Mutating a minibinder against a DUF2470 domain

A histidine sat near the end of one strand of the target, with other histidines close by, on a site that also offered exposed aromatic rings and scattered charges. The target was a DUF2470 domain-containing protein from Bacteroidota, and the binder was a three-helix protein of 65 residues. Every structure and outcome here came from computation, and none was measured in an experiment.

Target sequence: MEESKVISGSTEQEIWSQLQADLFTDILNYNAVLKLNGKEVSFYMDIDLGGGFEGGSEFMQFKAPIHKSSPFRFAIHDKNFVDVIGKFFGMMDVEVGYEDLDKHLIIKTNEEQKVRALFADQGIREAFTLLTSFDCGIHMHHSNGTPTKQAFLELHSNQVLKEPAEFRKIFDAFYALLSELENA

Starting binder: MDLGNMTYDRLKRLALKAKRKIKGNPEARKALVDFAKVMYQALREEQGDDEDDDEEFERLIKRLR

Predicted structure:
Amino acid sequence: MEESKVISGSTEQEIWSQLQADLFTDILNYNAVLKLNGKEVSFYMDIDLGGGFEGGSEFMQFKAPIHKSSPFRFAIHDKNFVDVIGKFFGMMDVEVGYEDLDKHLIIKTNEEQKVRALFADQGIREAFTLLTSFDCGIHMHHSNGTPTKQAFLELHSNQVLKEPAEFRKIFDAFYALLSELENA
Amino acid sequence: MDLGNMTYDRLKRLALKAKRKIKGNPEARKALVDFAKVMYQALREEQGDDEDDDEEFERLIKRLR
Repeated sequence: MEESKVISGSTEQEIWSQLQADLFTDILNYNAVLKLNGKEVSFYMDIDLGGGFEGGSEFMQFKAPIHKSSPFRFAIHDKNFVDVIGKFFGMMDVEVGYEDLDKHLIIKTNEEQKVRALFADQGIREAFTLLTSFDCGIHMHHSNGTPTKQAFLELHSNQVLKEPAEFRKIFDAFYALLSELENA
Repeated sequence: MDLGNMTYDRLKRLALKAKRKIKGNPEARKALVDFAKVMYQALREEQGDDEDDDEEFERLIKRLR
């Protein structure tokens, strides 16, 4: 069945509790829309265990529309994530002042101070230290029937964190990022 | 085919699901990759350029192989 599960709640904890109940089992693929106070976050996970001499692979992603209009753009990926991001011409490379992050991340943005402000949040910094093959940033996609693109906050990871406490940190960080983008 | 309701995310989910069903079949895997390329090209022709999805599609192709 290709249908997305819909998870609704009035707090992040209510969303997390339902998500946690579905995950951290033997489930290998999962597709849900998380609805919280006007925010819609799509979560998708795929785990391929492989077989024989074929290696396994895994993937997860969080995506959410950003409703506040802003020219602010950023892209973050770890240095192990294959860099195909030539689309960021005109954006500057940024170091955020945390050595453990600056050694492993490539960060591009058109508003340096706003990205540095995002990294002031310790939870966001911790989330980015847990992932070793990922990207996170603002993506622009066409809306049906309009000449303009819609902005989305997206996080893509080549790893699926198996410990609920670690996964929770990614979940929390995604909402923190989205909240900052909608309020800034 | 009505591509107006197709998104890259739907294409990605369908392709990964198909990959799981043809595990251990290299010829079918190659055919899946070729079909995904055709579908993605059609998606871009209908909806316009999307550099962010282009990057993700390159990664998807690697995952399908």

In the starting model, the binder's first helix lay across the target's Tyr44 and Phe59. An acidic stretch, running from a binder loop into the third helix, faced the target's His139, His141, His142 and Lys87.

The first round introduced E56N, and the binder became a far weaker one in the prediction. Glu56, in the third helix, had rested against the target's His156, close to the like charge of Asp135. Asparagine removed that repulsion, yet no reliable complex could be modelled. Glutamate's reach or charge may have mattered more than its awkward neighbor.

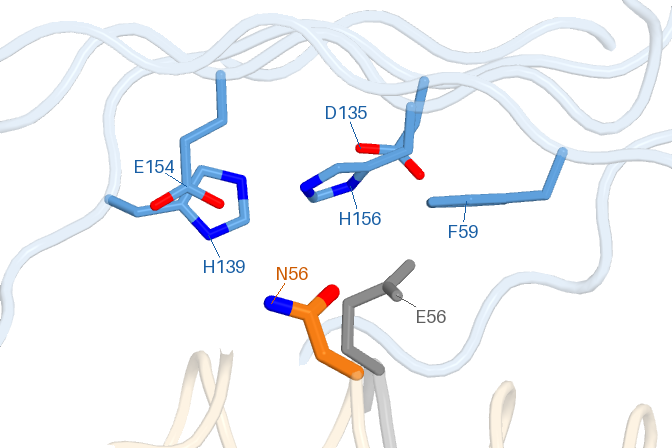
E56N near the target's Asp135, His139 and His156, with the old side chain gray, the new one orange and target residues blue. These views use one predicted model apiece and draw its polar contacts as dashes; only those that persist from model to model count as bonds in the text.

With K12M, predicted engagement with the target intensified. Lys12, in the first helix, had lain against the target's Phe59 and hydrogen-bonded to Gln61. Methionine gave up that bond but touched both Tyr44 and Phe59, and a flexible, nonpolar chain plausibly suited those rings better. The binder's Glu56 also traded its proximity to the target's Asp135 for proximity to Glu154, gaining a salt bridge to Lys63 and a hydrogen bond to His139. K12M was carried forward.

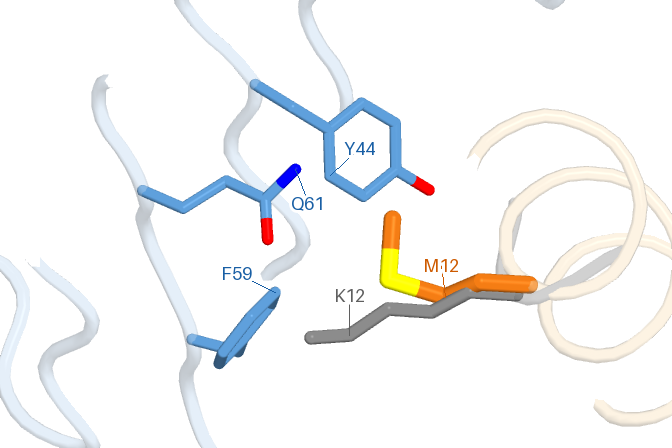
K12M beside the target's Tyr44, Phe59 and Gln61.

The D49S variant was built from the running best and was computed to be much the weaker binder. Asp49, in the loop, had hydrogen-bonded through its backbone to the target's His142, which serine only grazed. The binder's Asp50 also left the target's His141 for Lys149. A side chain can thus matter even when the backbone makes the contact, perhaps by shaping the loop.

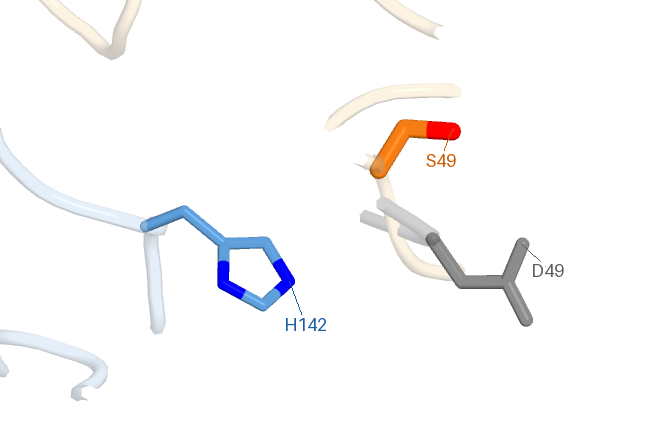
D49S beside the target's His142.

Judged against the running best, R13H, Q47Y and D53T together conferred sharply diminished predicted binding. The binder's His13 still met the target's Tyr44, and Thr53 kept a hydrogen bond to His141 but lost aspartate's packing there. Tyr47, in the second helix, lacked glutamine's backbone bond to the target's His142. The whole binder shifted, and no single mutation could be blamed.

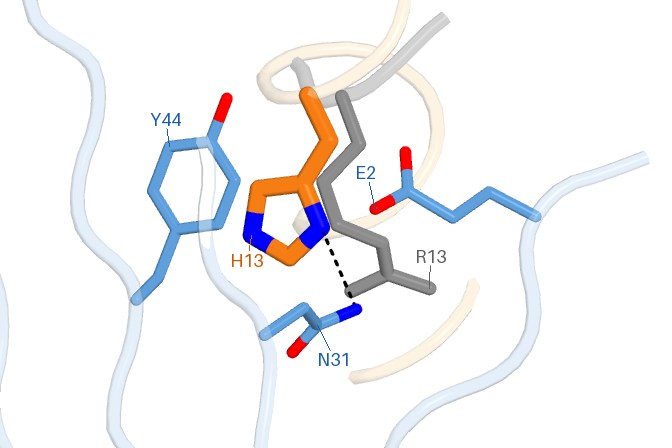
R13H near the target's Glu2, Asn31 and Tyr44.

Once D9L, E51Y and E55Y were introduced, expected binding fell steeply, with no dependable pose. The binder's Asp9 and Glu55 had formed salt bridges with the target's Lys63 and Lys87, respectively, while Glu51 had been peripheral. Uncharged replacements could not supply either bridge, a likely part of the cost.

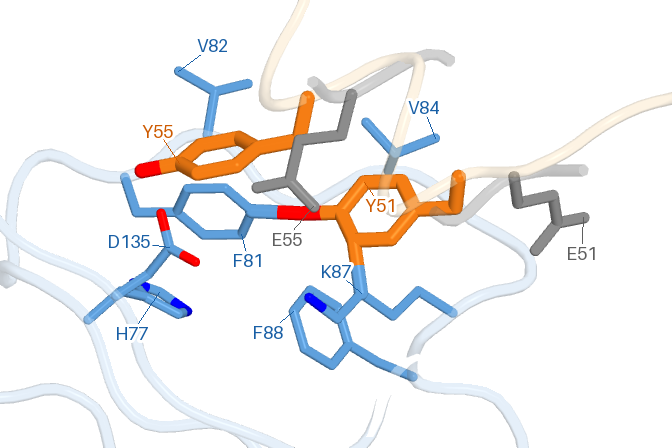
E55Y and E51Y near the target's Phe81, Val84, Lys87 and Asp135.

The L16W variant's modelled engagement faded badly. Leu16, in the first helix, had fitted against the target's Tyr44 and Asp46, whereas the tryptophan variant could not be placed with confidence. The large indole ring was probably too bulky for that space.

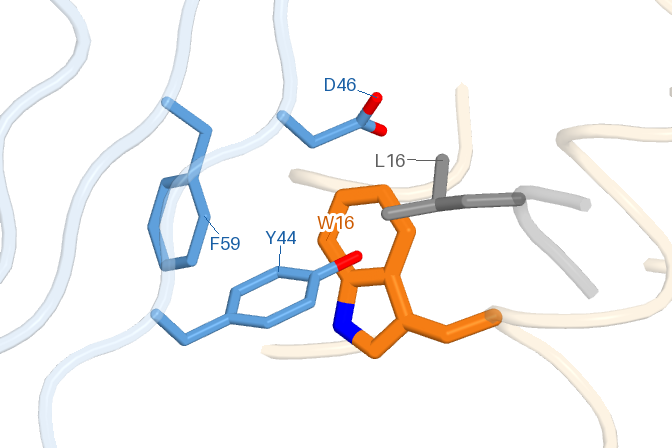
L16W beside the target's Tyr44, Asp46 and Phe59.

A variant carrying G4A, Y8F and R13E was predicted to be by far the weaker binder, and its placement was uncertain. The binder's Gly4 and Tyr8 had only brushed the target, but Arg13 had lain on the target's Tyr44. Reversing its charge near the target's Glu2 was a plausible cause, though it was not tested alone.

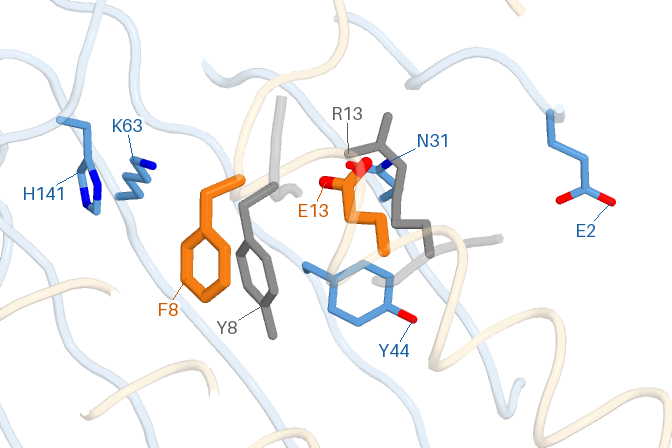
R13E and Y8F with the target's Glu2, Asn31, Tyr44 and Lys63.

Against the running best, Y8I with E51W conferred greatly diminished computed binding and left no trustworthy complex. The binder's Tyr8 had just reached the target's Lys63, and Glu51 had skimmed Gly86 and Lys87. Such faint contacts did not explain the loss.

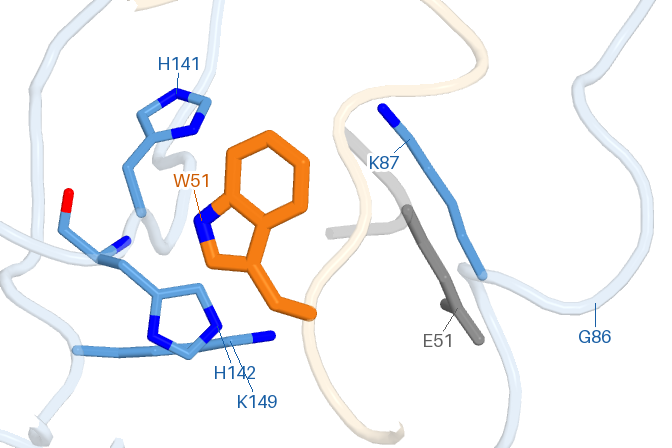
E51W, with the variant laid onto the earlier design's pose, near the target's Gly86, Lys87 and His142.

Once Q47Y, D53Y and R65Q were introduced, the binder became a tighter one in the prediction. Tyr47 exchanged glutamine's backbone bond to the target's His142 for packing against Asn144. Tyr53 lay against the target's His141 without aspartate's hydrogen bond, a reasonable pairing of two rings, and the binder's Asp50 gained a bond to the backbone of His142. Binder position 65 made no lasting contact in either form. Q47Y had also appeared in a much poorer variant, so its company evidently mattered. All three mutations were kept, with the credit unassigned.

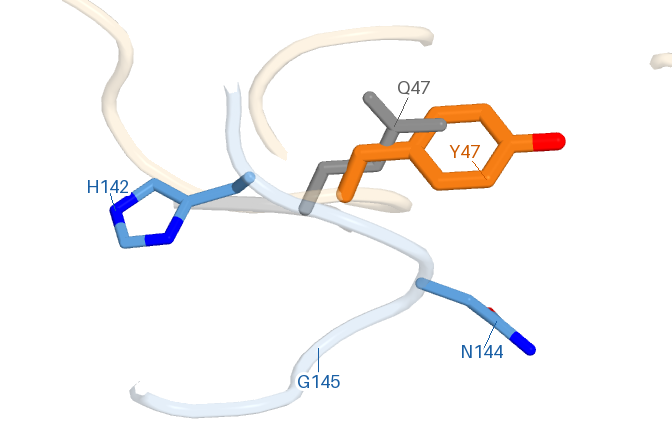
Q47Y beside the target's His142, Asn144 and Gly145.

With F35E, predicted engagement dropped drastically, and no convincing pose emerged. Phe35, in the second helix, had no stable contact with the target, so the interface offered no explanation. A charge in place of this hydrophobic ring may have disturbed the binder's own fold.

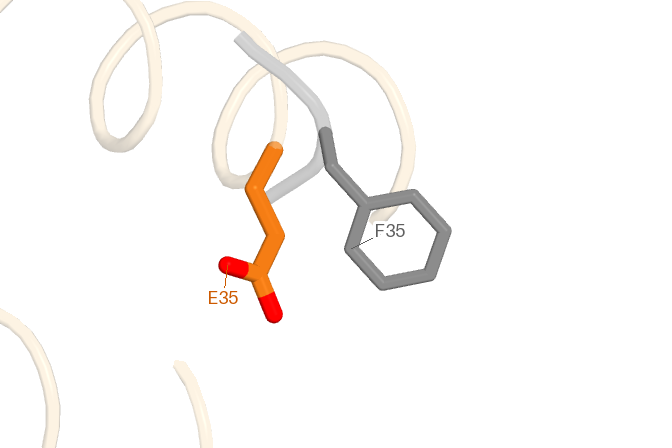
F35E, with no target residue close enough to be drawn.

The variant with D52L and Y53T was modelled as a much weaker binder, without a reliable pose. Asp52, in the third helix, had formed a salt bridge with the target's Lys87, packed against His139 and hydrogen-bonded to the backbone of Met140. Leucine could make neither polar interaction, and threonine removed the ring that had met the target's His141. Either change could have been costly.

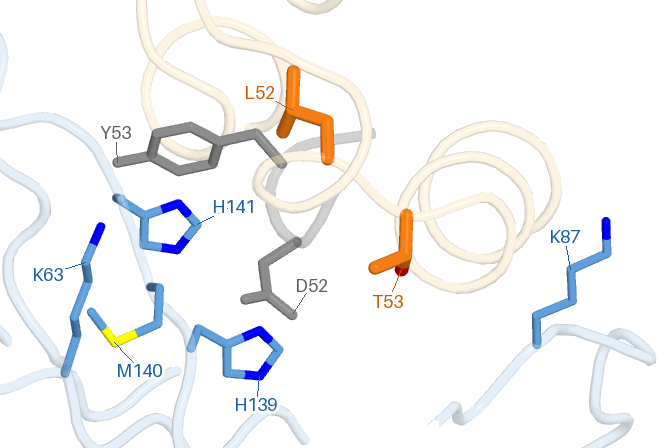
D52L and Y53T near the target's Lys87, His139, Met140 and His141.

Compared with the running best, R13H and R63W conferred far poorer expected binding, and the complex became uncertain. The binder's Arg13 had paired with the target's Glu2 while touching Asn31 and Tyr44. Its Arg63 had lain on the target's Phe59 and hydrogen-bonded to Asn158 and the Glu58 backbone. Arginine can cover a ring while reaching polar partners, a double role the replacements probably could not fill.

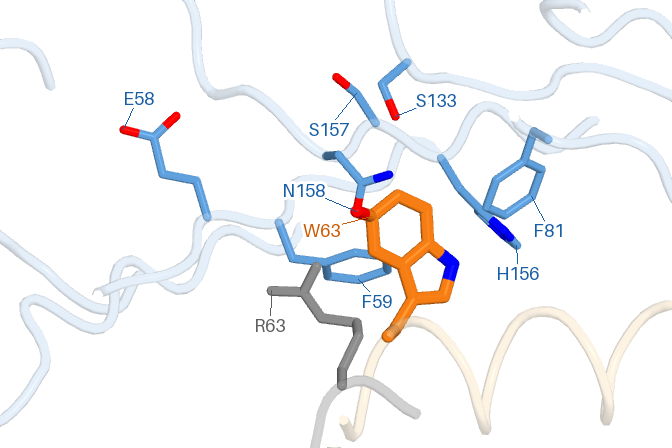
R63W near the target's Glu58, Phe59 and Asn158.

Once R10N and E56I were introduced, computed binding weakened severely, with no credible placement. The binder's Arg10 had scarcely touched the target, while Glu56 had hydrogen-bonded to the target's His139 and packed against His156. Together with E56N, this suggested a need for glutamate there, although R10N may have contributed.

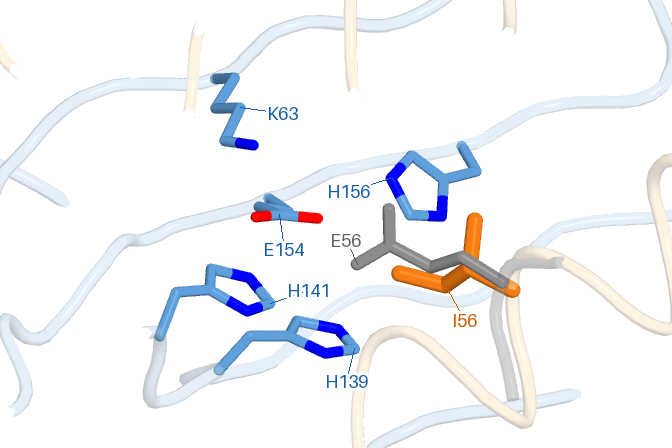
E56I among the target's Lys63, His139, Glu154 and His156.

With E46K and Y47H, predicted engagement grew stronger. Where tyrosine had simply rested against the target's Asn144, His47 hydrogen-bonded to it and added a backbone-to-backbone bond with Gly145. Lys46 lightly touched the same target loop, where glutamate had made no lasting contact. The smaller, polar ring may have let the backbones approach, though the two effects were not separated. Both mutations joined the running best.

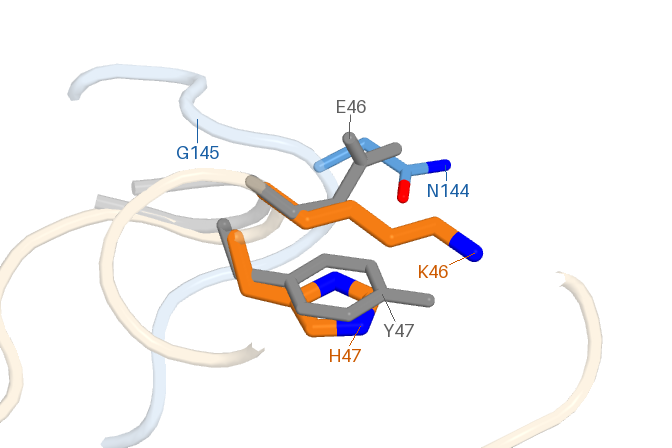
Y47H and E46K beside the target's Asn144 and Gly145.

Built from that design, the variant with L16F, R20I and R63V was predicted to be far weaker and had no secure pose. The binder's Arg20 had bonded to the target's Asp46 and the Ile47 backbone, and its Arg63 to Asn158, interactions that isoleucine and valine side chains could not make. Phenylalanine may also have crowded the target's Tyr44, as was suspected for L16W.

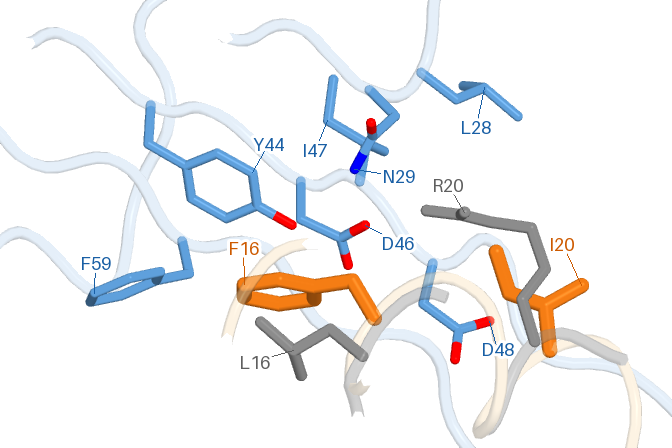
L16F and R20I, with the variant laid onto the earlier design's pose, near the target's Tyr44, Asp46 and Ile47.

Judged against the running best, K17Y with D49Q greatly reduced modelled binding. The binder's Lys17 had formed a salt bridge with the target's Glu2 and touched Asn29, and its Asp49 had held the backbone bond to His142. Neither replacement kept a steady contact, and the binder's Met12, Arg13 and Arg20 each lost an interaction. The mutations were not separated, but the loss at His142 echoed D49S.

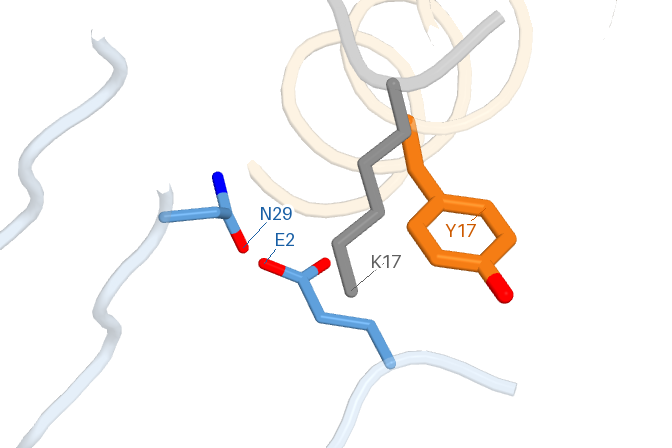
K17Y near the target's Glu2 and Asn29.

The best design overall carried K12M, E46K, Q47H, D53Y and R65Q. It was predicted to bind far better than the starting binder, with a confidently modelled interface.

Final binder: MDLGNMTYDRLMRLALKAKRKIKGNPEARKALVDFAKVMYQALREKHGDDEDYDEEFERLIKRLQ

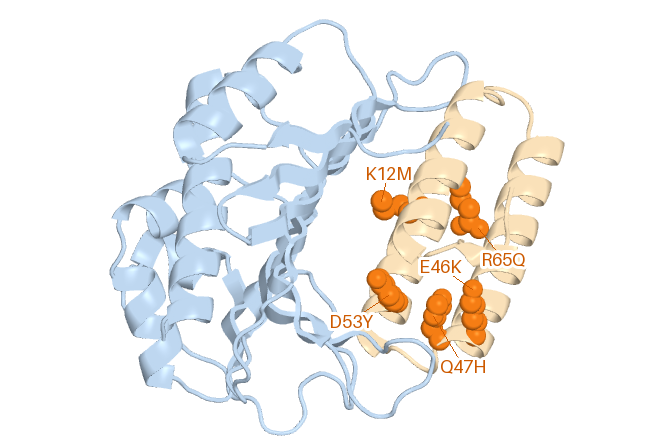
The whole final complex, with the target pale blue, the binder pale orange and side chains that differ from the start as orange spheres.

Around the target's Tyr44 and Phe59, the predictions favored moderately sized nonpolar side chains, with methionine at binder position 12 and leucine at 16. Around its histidines, they favored keeping the binder's Asp49 and Glu56. Single mutations supported those four choices. Combined mutations gave less certain support to a ring at binder position 53 against the target's His141, and to histidine at 47, with lysine at 46, beside the target's Asn144 and Gly145.

The favored models also matched charges, setting the binder's Asp9, Asp52 and Glu55 against the target's lysines and its Lys17 and Arg20 against target acids, while binder arginines 13 and 63 covered the aromatic rings. The predictions argued against stripping those charges, putting a bulky ring at binder position 16, or charging position 35, which mattered even without a steady hold on the target.